Target, a tetratricopeptide repeat-containing protein from Reichenbachiella: MKNTIKTITFVVAAVLFMNTSSFASGAKEKAVEKAVSVVENGAPDDWMLLAEQADYLIKKNAGIANAKGWIQESLSIKEAPYNLEVMGDYYSKCNLNKQATEYYIKSMDAMKVENANVNTTHIQDKIAALR

Starting binder, a nanobody (VHH): DVQLQESGGGLVQAGGSLRLSCAASGSISSFEAVGWWRQAPGKEREFVARILSSGKIQLADSVKGRFTISIDSAENTLALQMNRLKPEDTAVYYCFARDDDAYWGQGTQVTVSS

Co-folded model of the target and the binder:
């Protein structure tokens, strides 16, 4: 009885571990499917939407190729503090710290053009974290 | 590295037609999105038309019923058929393609005279 219970418990734990791994993989695939649907159903010139969906995928560490294409299109329509920061986040995710820093600086400069007194602490912290 | 080259621009009378083509160095059908944008003097670049890899076609409201977008797989080109042209259609027209990068052509001038 004791050995049978221990065997069942071990098998259940192994199955839960495998299911957890499969669930995590499935969650990334669903995140990409959701983001692709949002982009396809959105207005083609909505640079904010493109940046938002790229940001979402970067944070999920999913669909990095889609995120790259979307953020590049977003920036080609309009450069704004938000999408410049997202491009920096993309480069940071890729361990391209020089490029990430360049885009974070562009983002800070764009923030200051919009409002000279804007707080840029969050993006300065991102630059510092790149080492 | 994908290169896009537009052709077919020119001067046309109002009410006339023009066909733009965009040649791609890579397979045009492999992109997530391909399309056309335009920029008139003193105005922002504006969306004209696109084809998604799903086959969905989207057109700007200002060109619906007048413009048709298509892919010629045999020639590996993207086309924009522009009918019933208006002076307001005068612009530089840019070919656009997106996969894991975004690519733009250098543009072709379309001028519609009254």
């Amino acid at each position: 009885m004791k050995n049978t219970i221990k065997t069942i418990t071990f098998v259940v734990a192994a199955v839960l571990f495998m299911n957890t791994s499969s669930f995590a993989s499935g969650a990334k695939e669903k995140a990409v499917e959701k983001a692709v649907s949002v982009v396809e159903n959105g207005a083609p010139d909505d640079w904010m939407l493109l940046a938002e969906q790229a940001d979402y995928l970067i944070k999920k560490n999913a669909g990095i190729a889609n995120a790259k294409g979307w953020i590049q299109e977003s920036l080609s329509i309009k450069e704004a503090p938000y999408n410049l920061e997202v491009m920096g986040d993309y480069y940071s995710k890729c361990n391209l710290n020089k490029q990430a820093t360049e885009y974070y600086i562009k983002s800070m400069d764009a923030m200051k053009v919009e409002n000279a007194n804007v707080n840029t602490t969050h993006i300065q912290d991102k630059i510092a974290a790149l080492r | 590295d994908v290169q896009l080259q537009e052709s077919g621009g020119g001067l046309v009378q109002a009410g006339g037609s023009l066909r733009l083509s965009c040649a791609a160095s890579g397979s045009i059908s492999s992109f997530e999105a391909v399309g056309w944008w335009r920029q008139a003097p003193g105005k922002e670049r504006e969306f004209v038309a696109r084809i998604l890899s799903s086959g969905k076609i989207q057109l700007a409201d200002s060109v619906k019923g007048r413009f048709t977008i298509s892919i010629d797989s045999a020639e590996n080109t993207l086309a924009l058929q522009m009918n019933r042209l208006k002076p307001e259609d005068t612009a530089v027209y840019y070919c656009f393609a997106r996969d894991d990068d975004a690519y733009w052509g250098q543009g072709t001038q379309v001028t519609v005279s009254s």

The site combines a helical face of the target, running from A65 to I77, with a neighbouring patch around E40 and the loop carrying P44 and D45. The nanobody's CDR3 lies along the helical face, its CDR2 covers target E40 and P44, and its framework residues W37, F47 and W104 add further contact. Numbering is sequential along each chain and follows no antibody scheme. All structures and outcomes here are computed, and none rests on a binding measurement. Each mutant is built on and compared with the baseline, the best design up to that point, and only swaps that improve on it are kept.

R98G, in CDR3, is predicted to be severely damaging. The arginine lies against target G69, W70 and E73 and forms a salt bridge with E73. Glycine offers neither the reach nor the charge, which may be why the mutant has no reliable placement on the target.

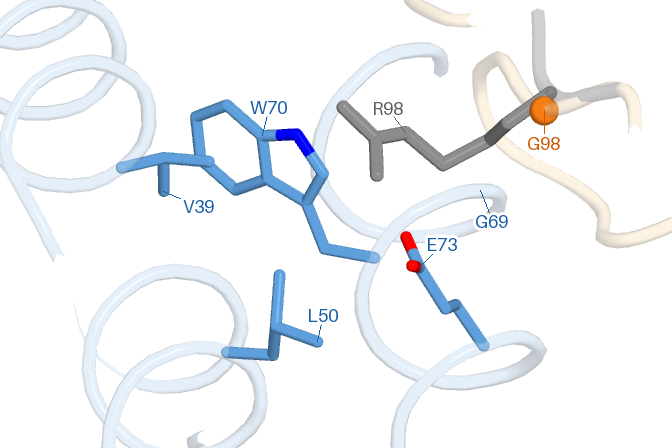
R98G, with the old side chain in gray, the new residue in orange and target V39, L50, G69, W70 and E73 in blue. The close-ups each come from a single predicted structure, whose polar contacts are dashed; the text follows the consensus of the predictions, so the two can differ.

R50A, in CDR2, is predicted to impair binding greatly. The long arginine side chain rests on target P44. Alanine is probably too short to cover it, and no dependable binding mode emerges.

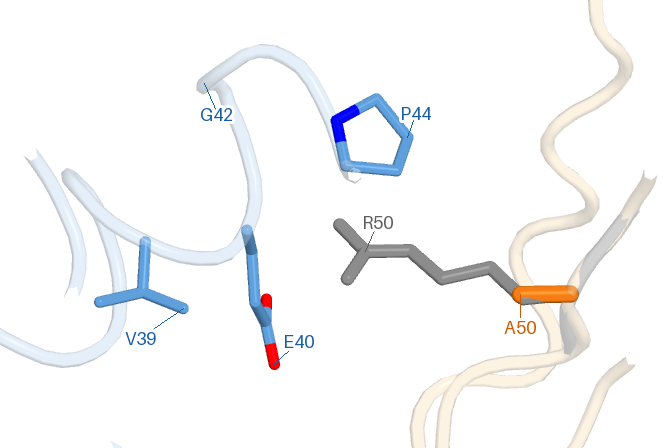
R50A beside target V39, E40, G42 and P44.

With F96L, in CDR3, the modelled interface deteriorates sharply. The phenylalanine sits against target E73, whereas the leucine mutant cannot be placed with confidence. Both residues are hydrophobic, so the flat shape or size of the ring seems to matter.

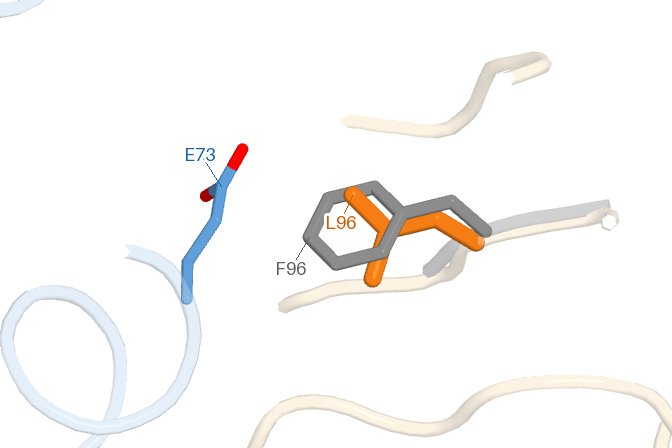
F96L next to target E73.

L52N, in CDR2, is predicted to destabilize the complex severely. Leucine leans on target E40, a residue with a nonpolar stem beneath its charged tip. A polar amide may be a poor partner for that stem, and the binder's position becomes uncertain.

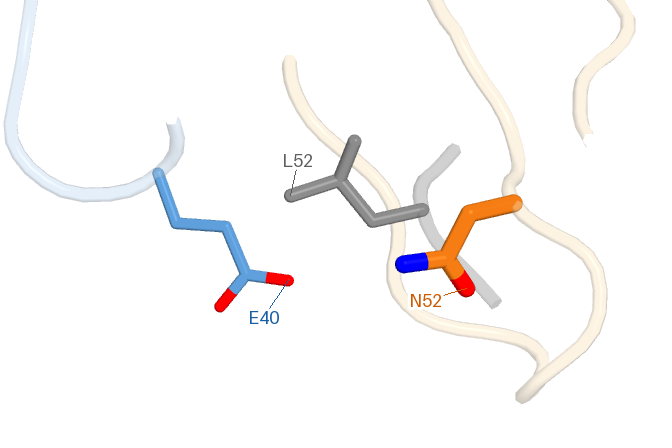
L52N next to target E40.

R50S is predicted to be highly damaging. As with alanine, the model finds no convincing way to seat the binder. A hydroxyl on so short a side chain apparently cannot replace the arginine's reach over target P44.

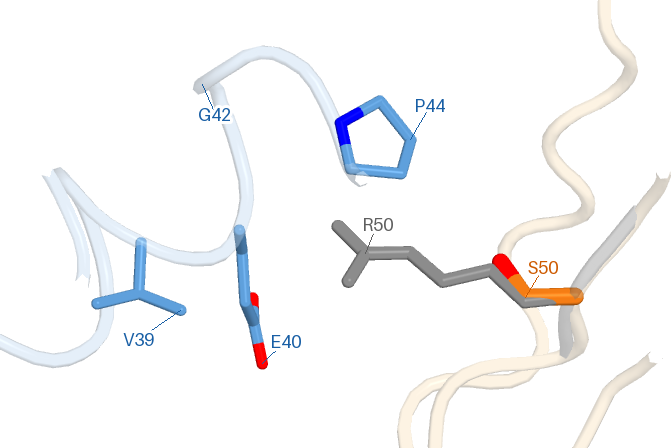
R50S beside target V39, E40, G42 and P44.

S54D, also in CDR2, is predicted to diminish binding greatly. The serine has no consistent contact to lose and the mutant has no trustworthy pose, so contacts do not explain the result. Repulsion between the new carboxylate and nearby target E40 is one possibility.

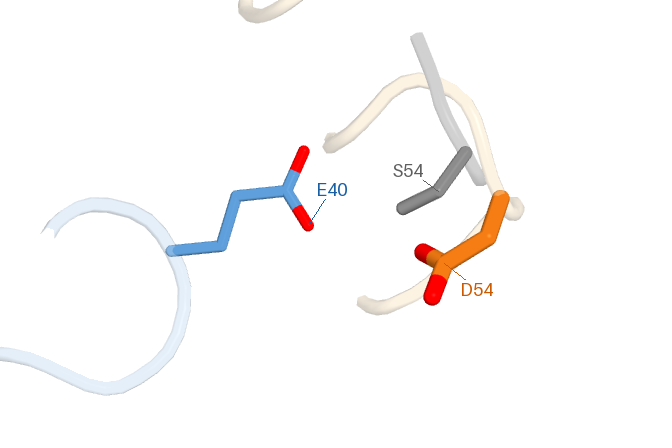
S54D near target E40.

D101N, in CDR3, is predicted to boost binding greatly and becomes the baseline. The aspartate forms a salt bridge with target K68 and a hydrogen bond to Q72. Asparagine gives up the charge, yet hydrogen-bonds to both residues and also settles against Q72. A neutral amide may cost less to strip of water, and may be more welcome on a site that carries several acidic residues.

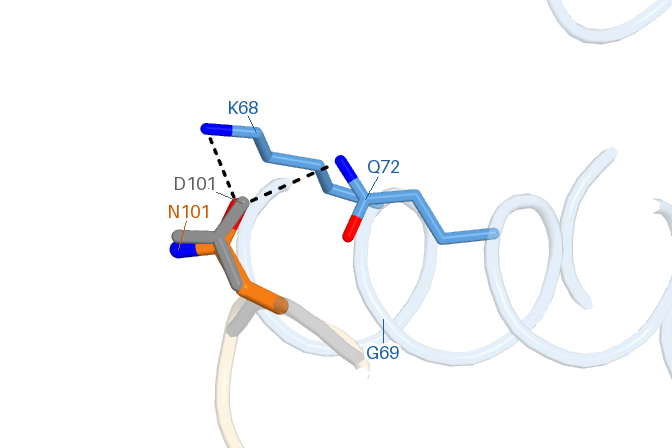
D101N with target K68, G69 and Q72.

R98K is predicted to destabilize the complex greatly. Where arginine spans target G69, W70 and E73, lysine leaves the binding mode unresolved. Positive charge alone thus seems insufficient, and the flat guanidinium group, with its several hydrogen-bond donors, is probably part of the fit.

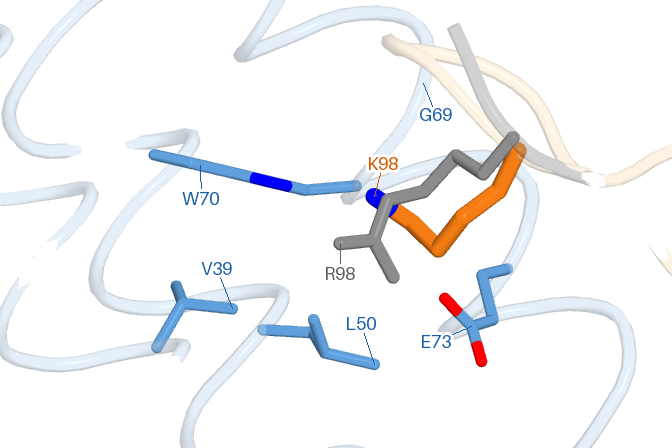
R98K among target V39, L50, G69, W70 and E73.

With L52V the modelled interface improves, and the swap joins D101N in the baseline. Valine keeps the contact with target E40. Around it, binder S53 and S54 gain hydrogen bonds to E40, and binder Q58 gains one to the backbone of target G42. The smaller side chain may let CDR2 sit closer while, unlike asparagine, keeping this position nonpolar.

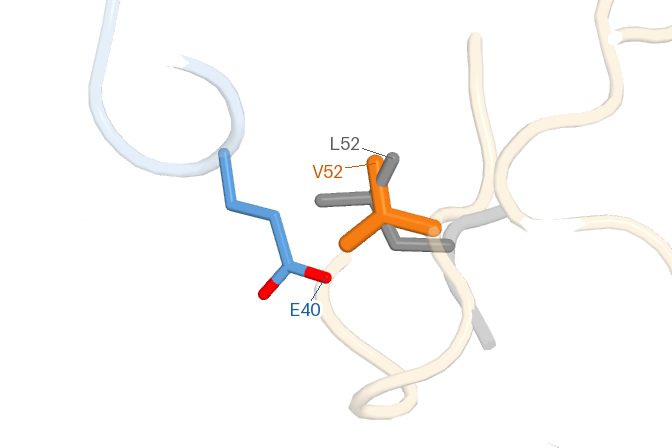
L52V next to target E40.

A102H, in CDR3, is predicted to impair binding severely. Histidine retains the alanine's backbone hydrogen bond to target Q72 and its contact with Q72 and E73, but the neighbours change. Binder F96 comes off target E73, binder N101 stops resting on target Q72, and the backbone hydrogen bond between binder D100 and target G69 disappears. The ring may crowd the loop, and a new hydrogen bond from binder E32 to target W70 does not appear to compensate.

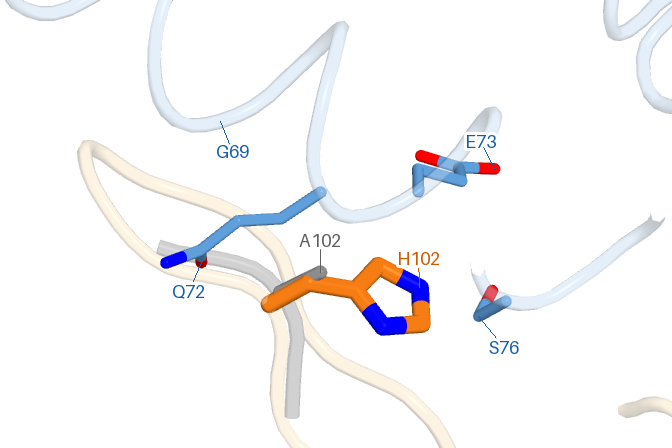
A102H facing target G69, Q72, E73 and S76.

S30R, in CDR1, is predicted to be tolerated, with no clear gain or loss, so the baseline keeps its serine. Neither residue touches the target consistently. The binder shifts and its D100 loses the backbone hydrogen bond to target G69, apparently at little cost.

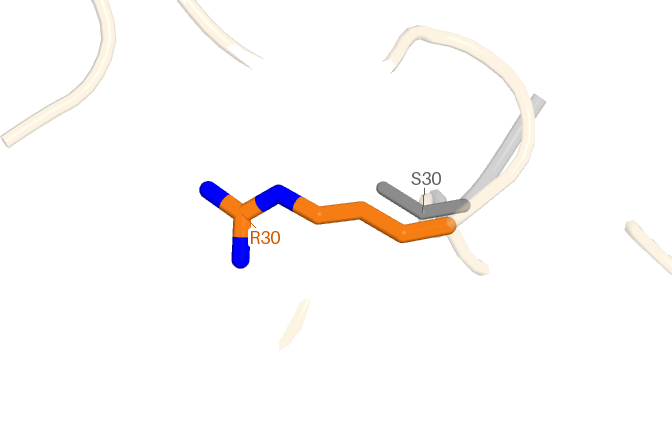
S30R, with no target residue close enough to be drawn.

A102I is predicted to be advantageous and is carried forward with L52V and D101N. Isoleucine still lies against target Q72 and E73, while the backbone hydrogen bond to Q72 passes from position 102 to binder D100. Binder E32 now rests on target W70 and hydrogen-bonds to it. In exchange, binder R98 and N101 lose their packing against target E73 and Q72 respectively, and D100 loses its bond to target G69. A branched aliphatic group may fill this space better than alanine does, and unlike histidine it leaves the contact of binder F96 intact.

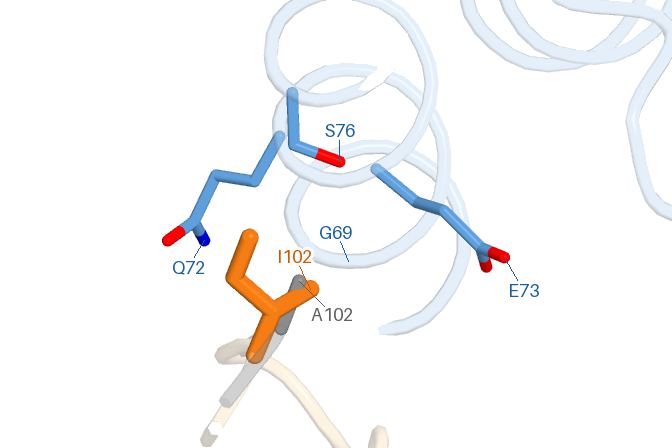
A102I facing target G69, Q72, E73 and S76.

With R50Y the modelled interface deteriorates greatly. In this baseline the arginine both covers target P44 and hydrogen-bonds to the backbone of V39. Tyrosine still covers P44 but bonds to target E73 instead, while binder F47 and R98 gain packing against target D45 and E73 respectively. These additions do not seem to make up for the backbone bond, or for the positive charge beside an acidic patch.

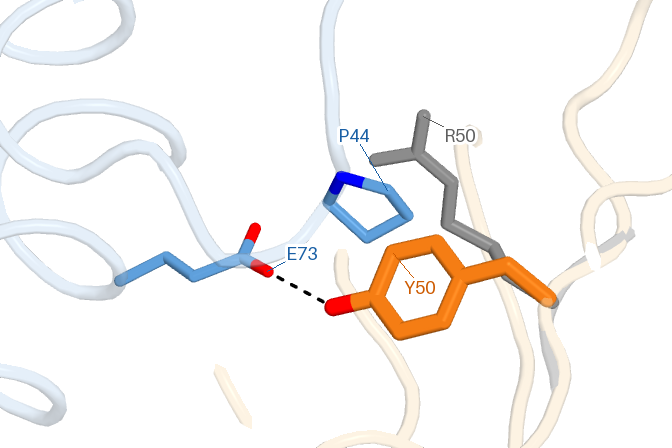
R50Y with target P44 and E73.

I102L is predicted to diminish binding. Leucine touches target Q72 and E73 as isoleucine does and restores the backbone hydrogen bond to Q72, and binder R98 again lies against E73. However, binder F96 loses its contact with target E73, and binder N101 its hydrogen bond to target Q72. Since the two side chains are isomers, the position of the branch probably decides how well the neighbours fit.

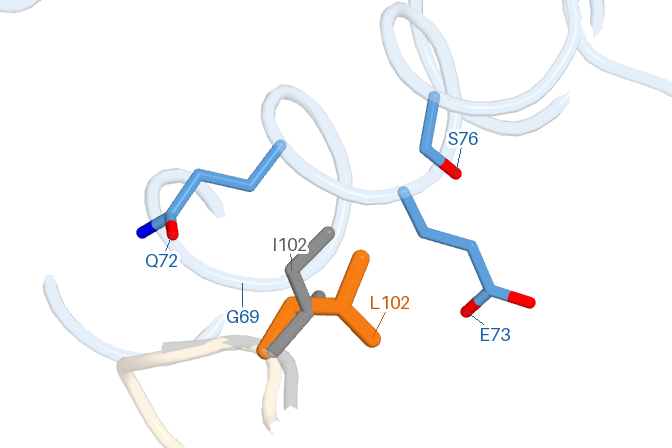
I102L facing target G69, Q72, E73 and S76.

R98E is predicted to be severely damaging. The swap removes the arginine that covers target G69 and W70 and pairs with E73, and no credible pose remains. Repulsion from E73 is plausible, though the glycine and lysine mutants suggest that losing the arginine is enough.

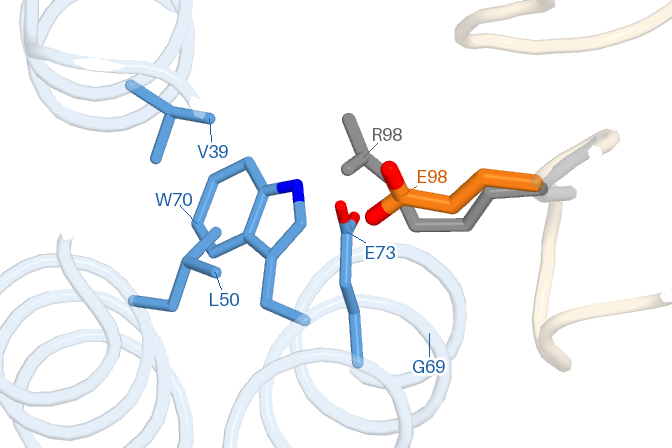
R98E among target V39, L50, G69, W70 and E73.

E32F, in CDR1, is predicted to destabilize the complex. The glutamate hydrogen-bonds to target N66 and W70 and rests on W70. Phenylalanine cannot make those bonds and lies against target A65 and N66 instead, which suggests that this spot suits a hydrogen-bond acceptor better than added nonpolar surface.

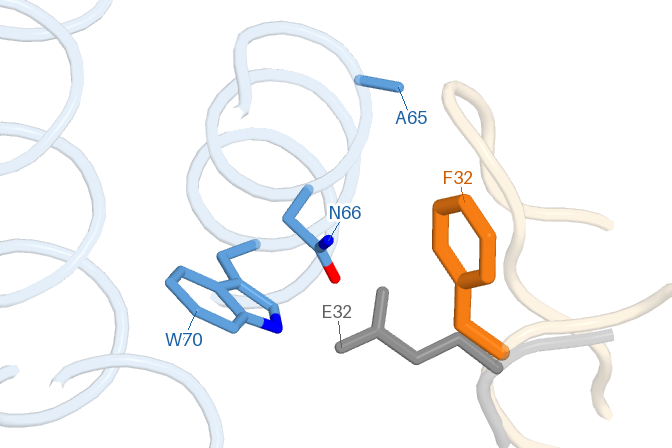
E32F beside target A65, N66 and W70.

Q58L, in CDR2, is predicted to impair binding greatly. Glutamine sits on target P44 and hydrogen-bonds to the backbone of G42, whereas the mutant has no well-defined position on the target. Leucine has similar bulk but no polar group, so the missing bond is a likely cause.

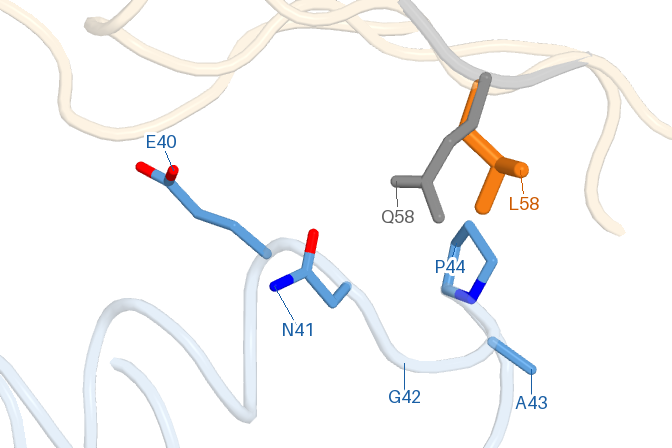
Q58L beside target E40, N41, G42, A43 and P44.

The best design overall is L52V/D101N/A102I, which has a confidently modelled interface and is predicted to bind far better than the starting nanobody.

Final binder: DVQLQESGGGLVQAGGSLRLSCAASGSISSFEAVGWWRQAPGKEREFVARIVSSGKIQLADSVKGRFTISIDSAENTLALQMNRLKPEDTAVYYCFARDDNIYWGQGTQVTVSS

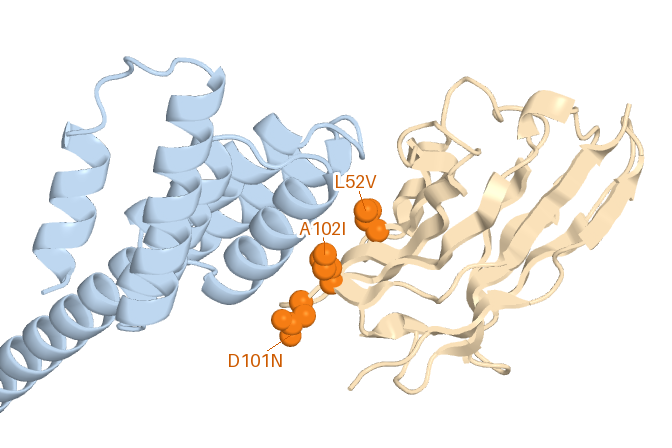
The whole final complex, with the target in pale blue, the binder in pale orange and the side chains of L52V/D101N/A102I as orange spheres.

Along the target's helical face, the predictions favor a binder with arginine at 98, to cover target G69 and W70 and pair with E73, and phenylalanine at 96 against that same glutamate. They prefer a neutral amide at 101, bonding to target K68 and Q72, and isoleucine at 102 over alanine, leucine or histidine. At 32, glutamate supplies hydrogen bonds to target N66 and W70.

On the patch from target V39 to P44, the predictions favor arginine at binder position 50 and glutamine at 58, each resting on the proline and bonding to the target backbone, together with a small hydrophobic residue at 52 against target E40. They argue against replacing either arginine, even with lysine at 98, against acidic residues at 54 or 101, against asparagine at 52 or leucine at 96, and against trading the hydrogen bonds at 32 or 58 for hydrophobic bulk.